The target is ribosomal protein S10 from Hamiltosporidium, or possibly one domain of it: MRVPTDNKIIIKNHLLKKGCLVVEDNIRAIHPELNIPNFHVMQMMRSFVSKGYVSKVFVWRHGYYFLKVEGAAELKKEMAYEEQDVPVPHGGEKQEQIRARGQ

The starting design is a 77-residue minibinder: NNEEEETEEEREEKKQAIKIFMQIFELFEDEKEREVAEKKLEKMSRDELRDLVKKVFEPDSKEERVKALKEELEKIQ

Backbone model:
């Protein structure tokens, strides 16, 4: 199951604020601070390690994740984009007018 | 059945735990203060290190985390 967008935002915000994240190696538990399923947290952290955003120390059945400088910069950009709720005008030329009227 | 067998796993666990604190200590610009802290950590047992990690990860900011760690290490002398 994919990580819900709201949970992604919560996890990213936690990392940016605290600079680290701790999660028990127990996929069925709920994270006690974030109140999110651990498997969502662990999935995000696995992705962030792969992207080089965080470093991991695993000890005592817990993953300790530390936000790197590169990761902080990237997450700040992602969070700013998500908060602005701005249409993405990238791709240069808009040949189409307003077509997405479906509400 | 001997402490030596557990020592290998425990030694690795302590090594990883000390890495956690050294990352927090990157805010320590004084090399002597860092050295003292590292020596205090090396004297701690595995269980003491685990409890310390829990304490320093309770604060909601890295500044509070550094403060908490320094306060705990001063108790050890």
């Amino acid at each position: 199951m994919r990580v819900p967008t709201d949970n992604k935002i919560i996890i990213k915000n936690h990392l940016l604020k605290k600079g680290c994240l701790v999660v028990e190696d127990n996929i069925r538990a709920i994270h006690p601070e974030l109140n999110i399923p651990n498997f969502h947290v662990m999935q995000m952290m696995r992705s962030f390690v792969s992207k080089g955003y965080v470093s991991k120390v695993f000890v005592w059945r817990h993953g300790y994740y530390f936000l790197k400088v590169e990761g902080a910069a990237e997450l700040k950009k992602e969070m700013a984009y998500e908060e602005q709720d701005v249409p993405v005008p990238h791709g240069g030329e808009k040949q189409e007018q307003i077509r997405a009227r479906g509400q | 059945n001997n402490e030596e067998e557990e020592t290998e796993e425990e030694r690795e666990e302590k090594k990883q735990a000390i890495k956690i604190f050294m990352q927090i200590f990157e805010l320590f610009e004084d090399e002597k203060e860092r050295e003292v802290a590292e020596k205090k950590l090396e004297k701690m047992s595995r269980d003491e290190l685990r409890d310390l990690v829990k304490k320093v990860f309770e604060p909601d900011s890295k500044e509070e985390r550094v403060k908490a760690l320094k306060e705990e290490l001063e108790k050890i002398q």

The site lies mostly on the target's strands, where Cys20, Val22, Val57, Val59, Tyr64 and Phe66 offer a largely hydrophobic surface. It also takes in Trp60, in a loop, and Lys18, in a helix. The binder meets it mainly with helices 1 and 3. All structures and outcomes here are computed predictions, with no experimental check behind them.

## Variant 1: I20S, Q23L and D60H

In the binder's helix 1, Ile20 rests against the target's Val57, Tyr64 and Phe66, and Gln23 against Phe66. The binder's loop residue Asp60 lies near the target's similarly charged Glu33.

Predicted affinity is far lower, and the binder has no reliable placement. Putting a small, polar serine against three hydrophobic residues is a plausible cause, but the mutations cannot be separated.

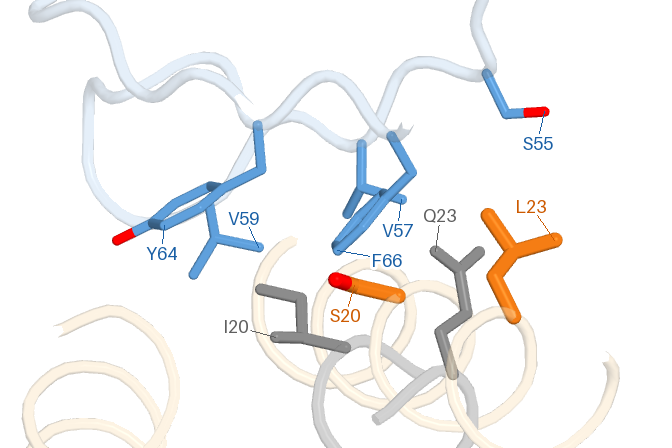
I20S and Q23L beside the target's Val57, Tyr64 and Phe66, with old side chains gray, new ones orange and target residues blue. Each close-up shows one of several predicted models, with close polar atoms joined by dashes; some don't hold up in repeat predictions, and the text doesn't count them.

## Variant 2: Q16K, A17G and Q23K

Along helix 1, Gln16 touches the target's Val59, Ala17 its Trp60 and Gln23 its Phe66.

The combination is expected to hurt, and the binding position becomes uncertain. Glycine may loosen the helix, or the lysines may suit their nonpolar neighbours poorly.

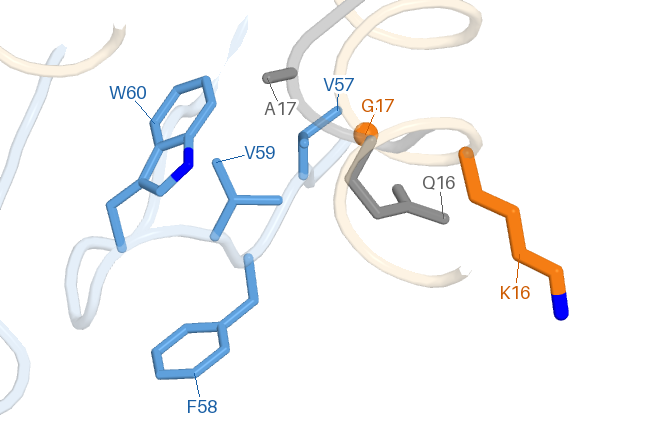
A17G and Q16K near the target's Val59 and Trp60.

## Variant 3: Q23R, R50M and K62H

The binder's Gln23 contacts the target's Phe66, and Arg50 in helix 3 lies against Trp60. Lys62, in binder helix 4, has no consistent partner.

The modelled interaction gets weaker. With no dependable arrangement to inspect, the cause is unclear.

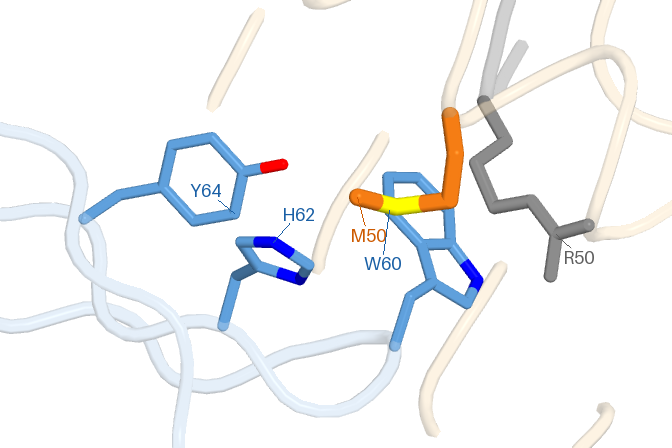
R50M with the target's Trp60, His62 and Tyr64.

## Variant 4: R50E

This mutation reverses the charge at binder position 50, where arginine leans on the target's Trp60.

Predicted affinity is about the same. Glutamate keeps the contact, suggesting that it relies on the side chain's carbons more than its charge.

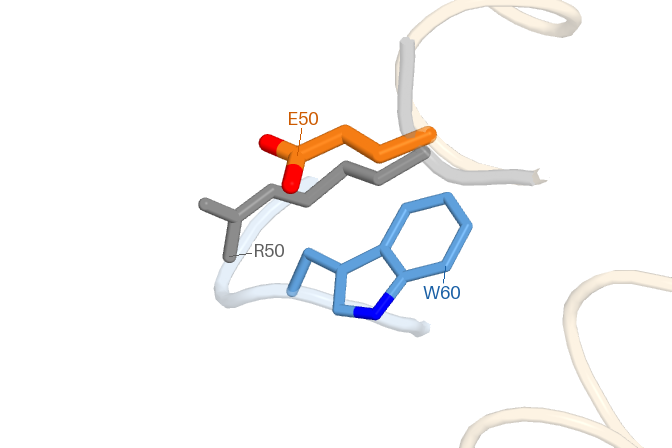
R50E beside the target's Trp60.

## Variant 5: R50M

Methionine now replaces the binder's Arg50 on its own, putting an uncharged chain by the target's Trp60.

The modelled interaction hardly changes, and Met50 also lies against the ring. The loss in variant 3 therefore probably involves Q23R or K62H.

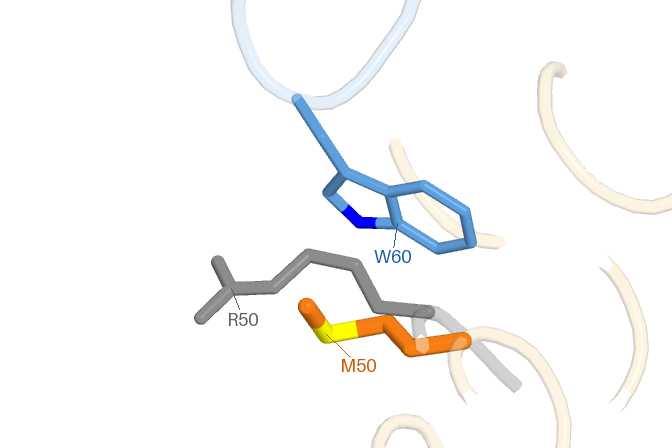
R50M next to the target's Trp60.

## Variant 6: K62Y

The binder's Lys62, which has no steady hold on the target, becomes an aromatic tyrosine.

This is expected to make little difference. Tyr62 only grazes the target's Lys17 and Lys18, while binder Arg65 picks up Cys20. These additions seem too marginal to matter.

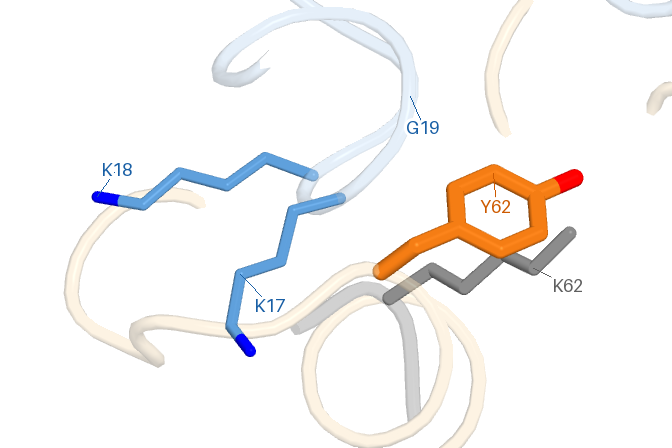
K62Y near the target's Lys17, Lys18 and Gly19.

## Variant 7: L27Q

Leu27 sits in the binder's loop after helix 1 and makes no lasting contact with the target.

With glutamine here, predicted affinity is higher, and this becomes the best design so far. Gln27 brushes the target's Leu67, and binder Lys62 now meets Gly19. An amide may suit the interface's edge because it can hydrogen-bond to water or backbone, though such light contacts do not fully explain the gain.

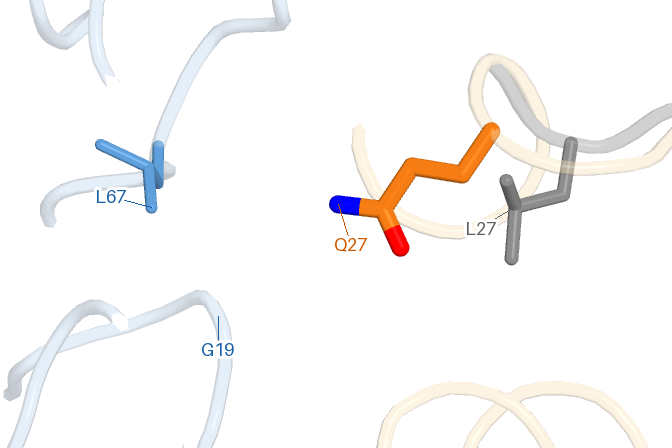
L27Q with the target's Gly19 and Leu67, the old binder overlaid on the new pose.

## Variant 8: I24R

In the design carrying L27Q, Ile24 of helix 1 lightly touches the target's Phe66.

Arginine is expected to hurt badly, leaving no trustworthy model of the complex. A long, charged side chain probably fits poorly beside this hydrophobic patch.

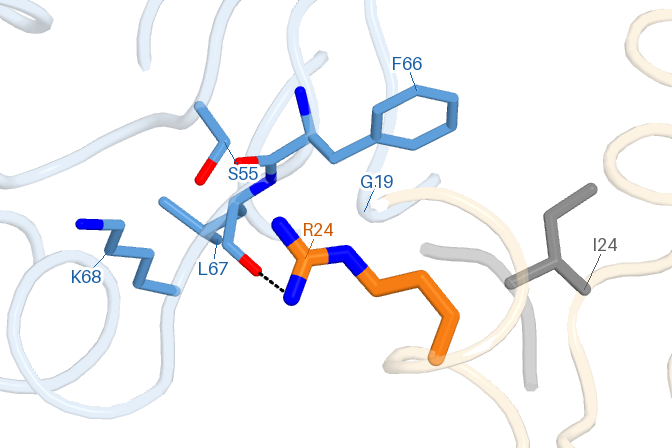
I24R among the target's Ser55, Phe66, Leu67 and Lys68.

## Variant 9: R50K

Lysine keeps the positive charge of binder Arg50, which rests on the target's Trp60.

Predicted affinity holds roughly steady, and the contact remains. Arginine, glutamate, methionine and lysine all serve similarly, so a flexible chain alongside the ring seems sufficient.

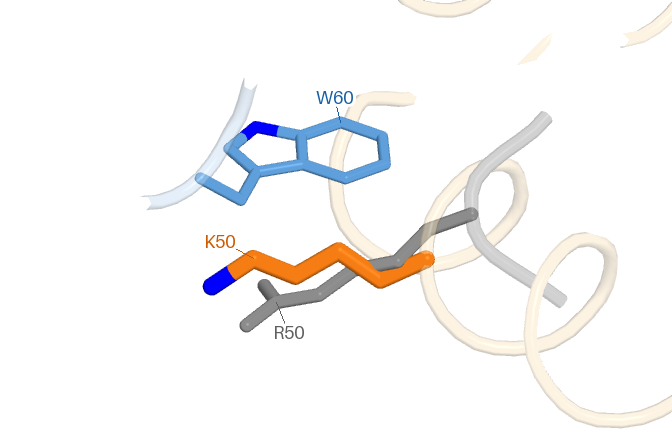
R50K against the target's Trp60.

## Variant 10: I20V

This mutation trims one carbon from binder Ile20, which touches the target's Val57, Tyr64 and Phe66.

The modelled interaction stays much as it was. Val20 keeps Val57 and Tyr64 but loses Phe66, against which binder Ile24 now settles, perhaps compensating. Binder Glu13 also loses its contact with Val59. Ile20 stays for now.

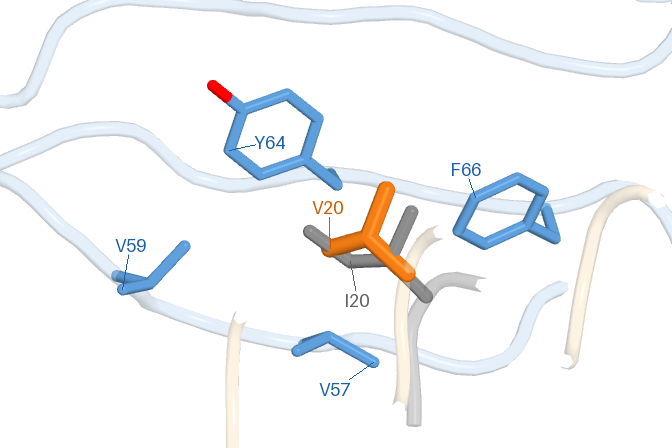
I20V with the target's Val57, Val59, Tyr64 and Phe66.

## Variant 11: E13R

Glu13, in binder helix 1, lies against the target's Val59 and Trp60. Arginine lengthens the side chain and reverses its charge.

Predicted affinity is lower. Arg13 reaches both of the same residues, so the contacts do not account for the drop.

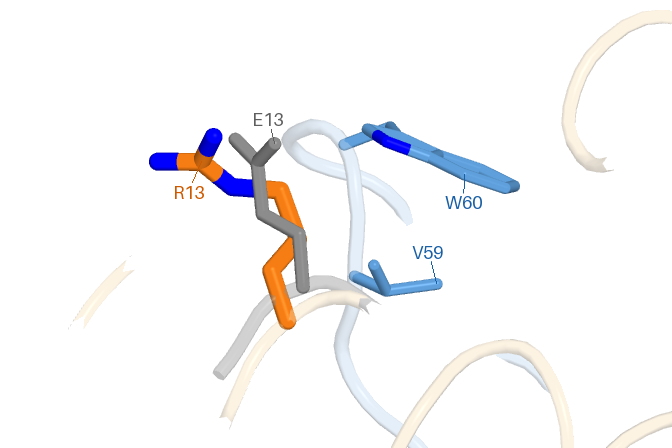
E13R beside the target's Val59 and Trp60.

## Variant 12: E13K

Lysine offers a slimmer positive replacement for binder Glu13, next to the target's Val59 and Trp60.

The modelled interaction weakens, and Lys13 only skims those residues. Since arginine keeps the contacts and also fares worse, the shared charge reversal is the likelier cause.

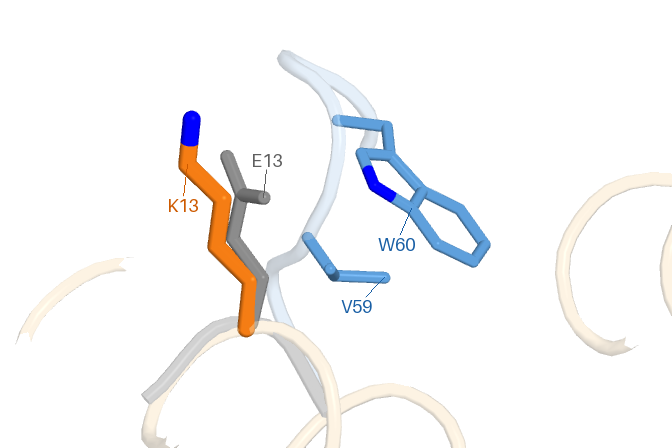
E13K near the target's Val59 and Trp60.

## Variant 13: F57S

Phe57, in binder helix 3, covers the target's Cys20, Val22, Tyr64 and Phe66.

Serine is expected to hurt. It makes only glancing contact with Lys18, Val22 and Tyr64, and is probably too small and polar to fill this hydrophobic space.

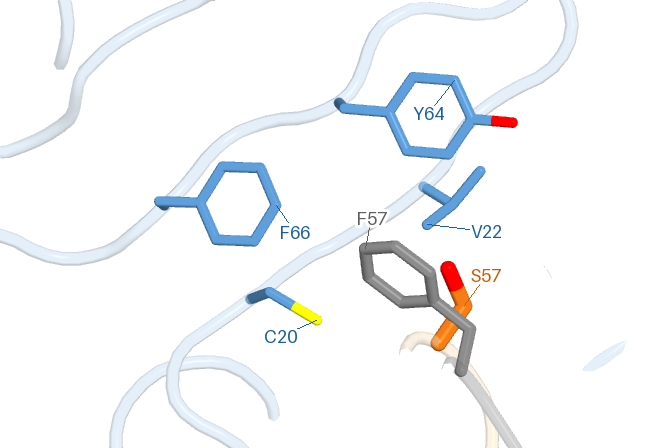
F57S facing the target's Cys20, Val22, Tyr64 and Phe66.

## Variant 14: E13V, F57N and K62R

The binder's Glu13 touches the target's Val59 and Trp60, Phe57 sits on the patch around Tyr64, and Lys62 meets Gly19.

Predicted affinity falls sharply, and no convincing binding mode emerges. A polar residue at 57 could contribute, as the serine result suggests, but the other mutations may share the blame.

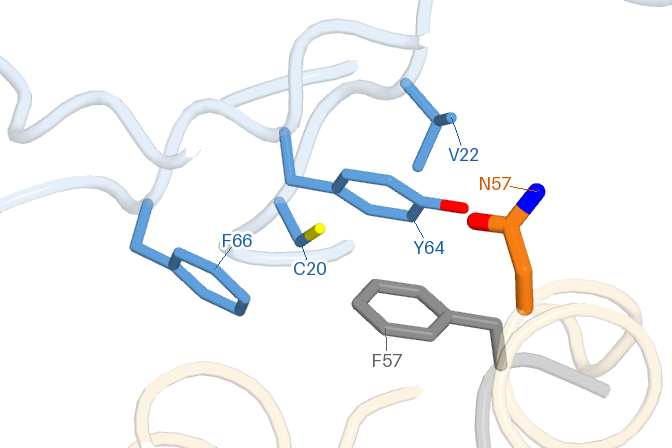
F57N with the target's Cys20, Val22, Tyr64 and Phe66.

## Variant 15: I20V, Q23L and F57M

All three binder residues touch the target's Phe66. Ile20 also meets Val57 and Tyr64, Gln23 by now hydrogen-bonds to Ser55, and Phe57 reaches Cys20, Val22 and Tyr64.

The modelled interaction gets stronger, so all three mutations join L27Q in the best design so far. Val20 retains isoleucine's partners, and Leu23 nestles against Ser55 and Phe66. Met57 contacts Cys20, Tyr64 and Phe66 and makes a backbone hydrogen bond with Lys18. Elsewhere in the binder, Ile24 closes on Phe66, while Glu13 loses Val59 and Lys62 loses Gly19.

The hydrophobic side chains may fit better as a group around Phe66. I20V alone made little difference, and neither of the others is tested singly, so the credit stays with the set.

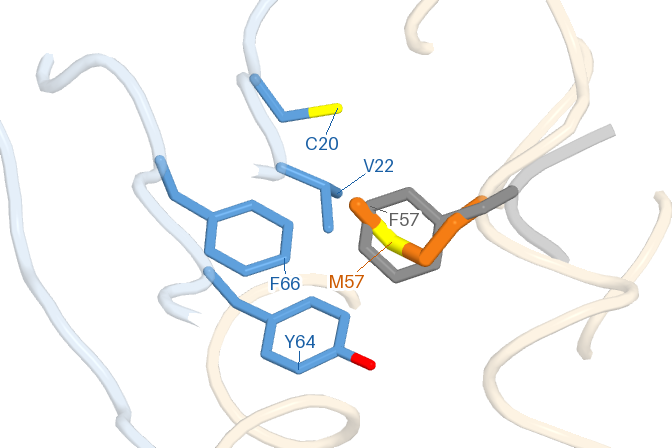
F57M against the target's Cys20, Val22, Tyr64 and Phe66.

## Variant 16: I24A

Binder Ile24, now seated against the target's Phe66, is shortened to alanine.

Predicted affinity is much lower. Ala24 scarcely reaches the ring. Taken with the arginine result, this suggests that the position needs both bulk and nonpolar character.

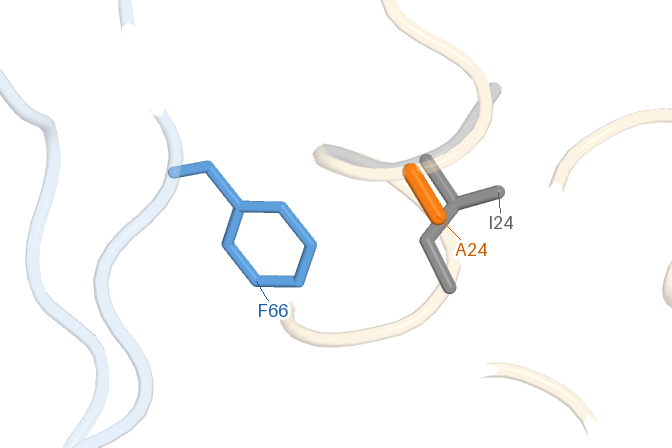
I24A beside the target's Phe66.

## Variant 17: P59L

Pro59, in the binder's loop between helices 3 and 4, makes faint contact with the target's Lys18.

Leucine is expected to help and is carried forward. Its contact with Lys18 is just as faint, though binder Glu13 regains Val59. Removing proline's backbone constraint may let the helices adjust, but the local contacts offer no clear explanation.

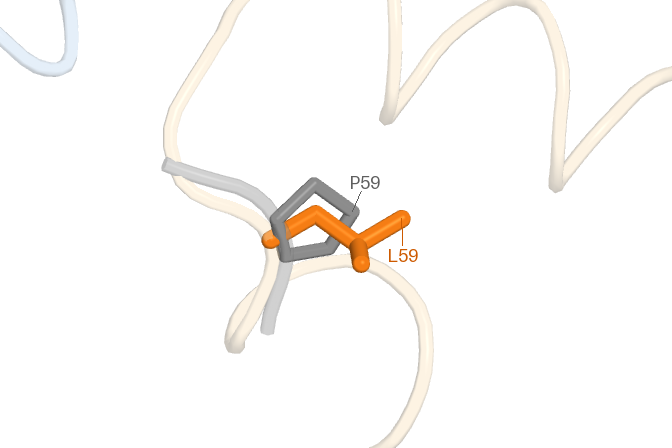
P59L, with no target residue close enough to be drawn.

## Variant 18: K62P

Lys62, near the start of binder helix 4, only brushes the target's Lys18 and Gly19.

The modelled interaction strengthens, and the mutation is kept. Pro62 sits against Lys18. Proline often suits a helix's first turn and may present a compact, rigid surface here. Losing a positive charge near Lys18 is probably not the whole reason, since tyrosine did that without benefit in an earlier design.

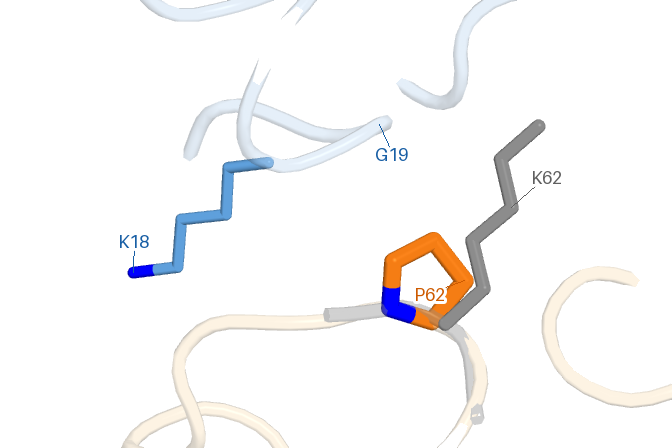
K62P next to the target's Lys18 and Gly19.

## What this target wants

The best design overall carries I20V, Q23L, L27Q, F57M, P59L and K62P: NNEEEETEEEREEKKQAIKVFMLIFEQFEDEKEREVAEKKLEKMSRDELRDLVKKVMELDSPEERVKALKEELEKIQ

Its predicted affinity is far higher than the starting design's, and its interface is modelled with confidence. In this complex, binder Gln27 hydrogen-bonds to the backbone of the target's Leu67, and Met57 reaches Val22 as well.

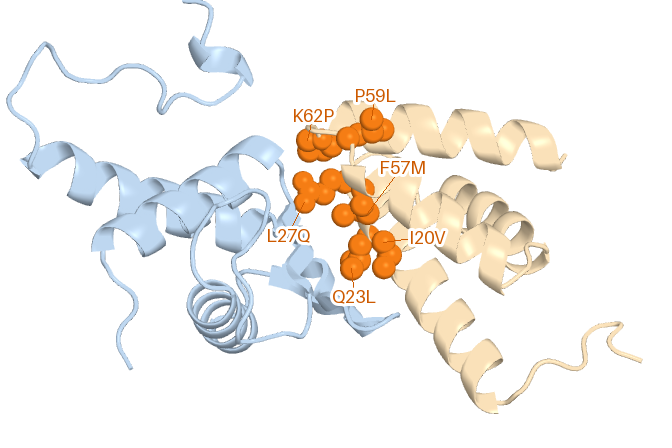
The whole final complex, with the target pale blue, the binder pale orange and side chains that differ from the start as orange spheres.

The predictions favor a hydrophobic cluster over the target's Phe66 and Tyr64. In the binder, that means valine or isoleucine at 20, isoleucine at 24 and a large nonpolar residue at 57, with Val20, Leu23 and Met57 favored as a set. Binder Ala17 and Val53 lie against the target's Trp60, as does position 50, which accepts long side chains of either charge or none.

At the edges, the predictions favor binder Gln27 by the target's Leu67, and Leu59 and Pro62 near Lys18, whose backbone takes a hydrogen bond from binder Arg65. They argue against shrinking or charging binder position 24, placing a small polar residue at 57, or replacing Glu13 with a positive side chain.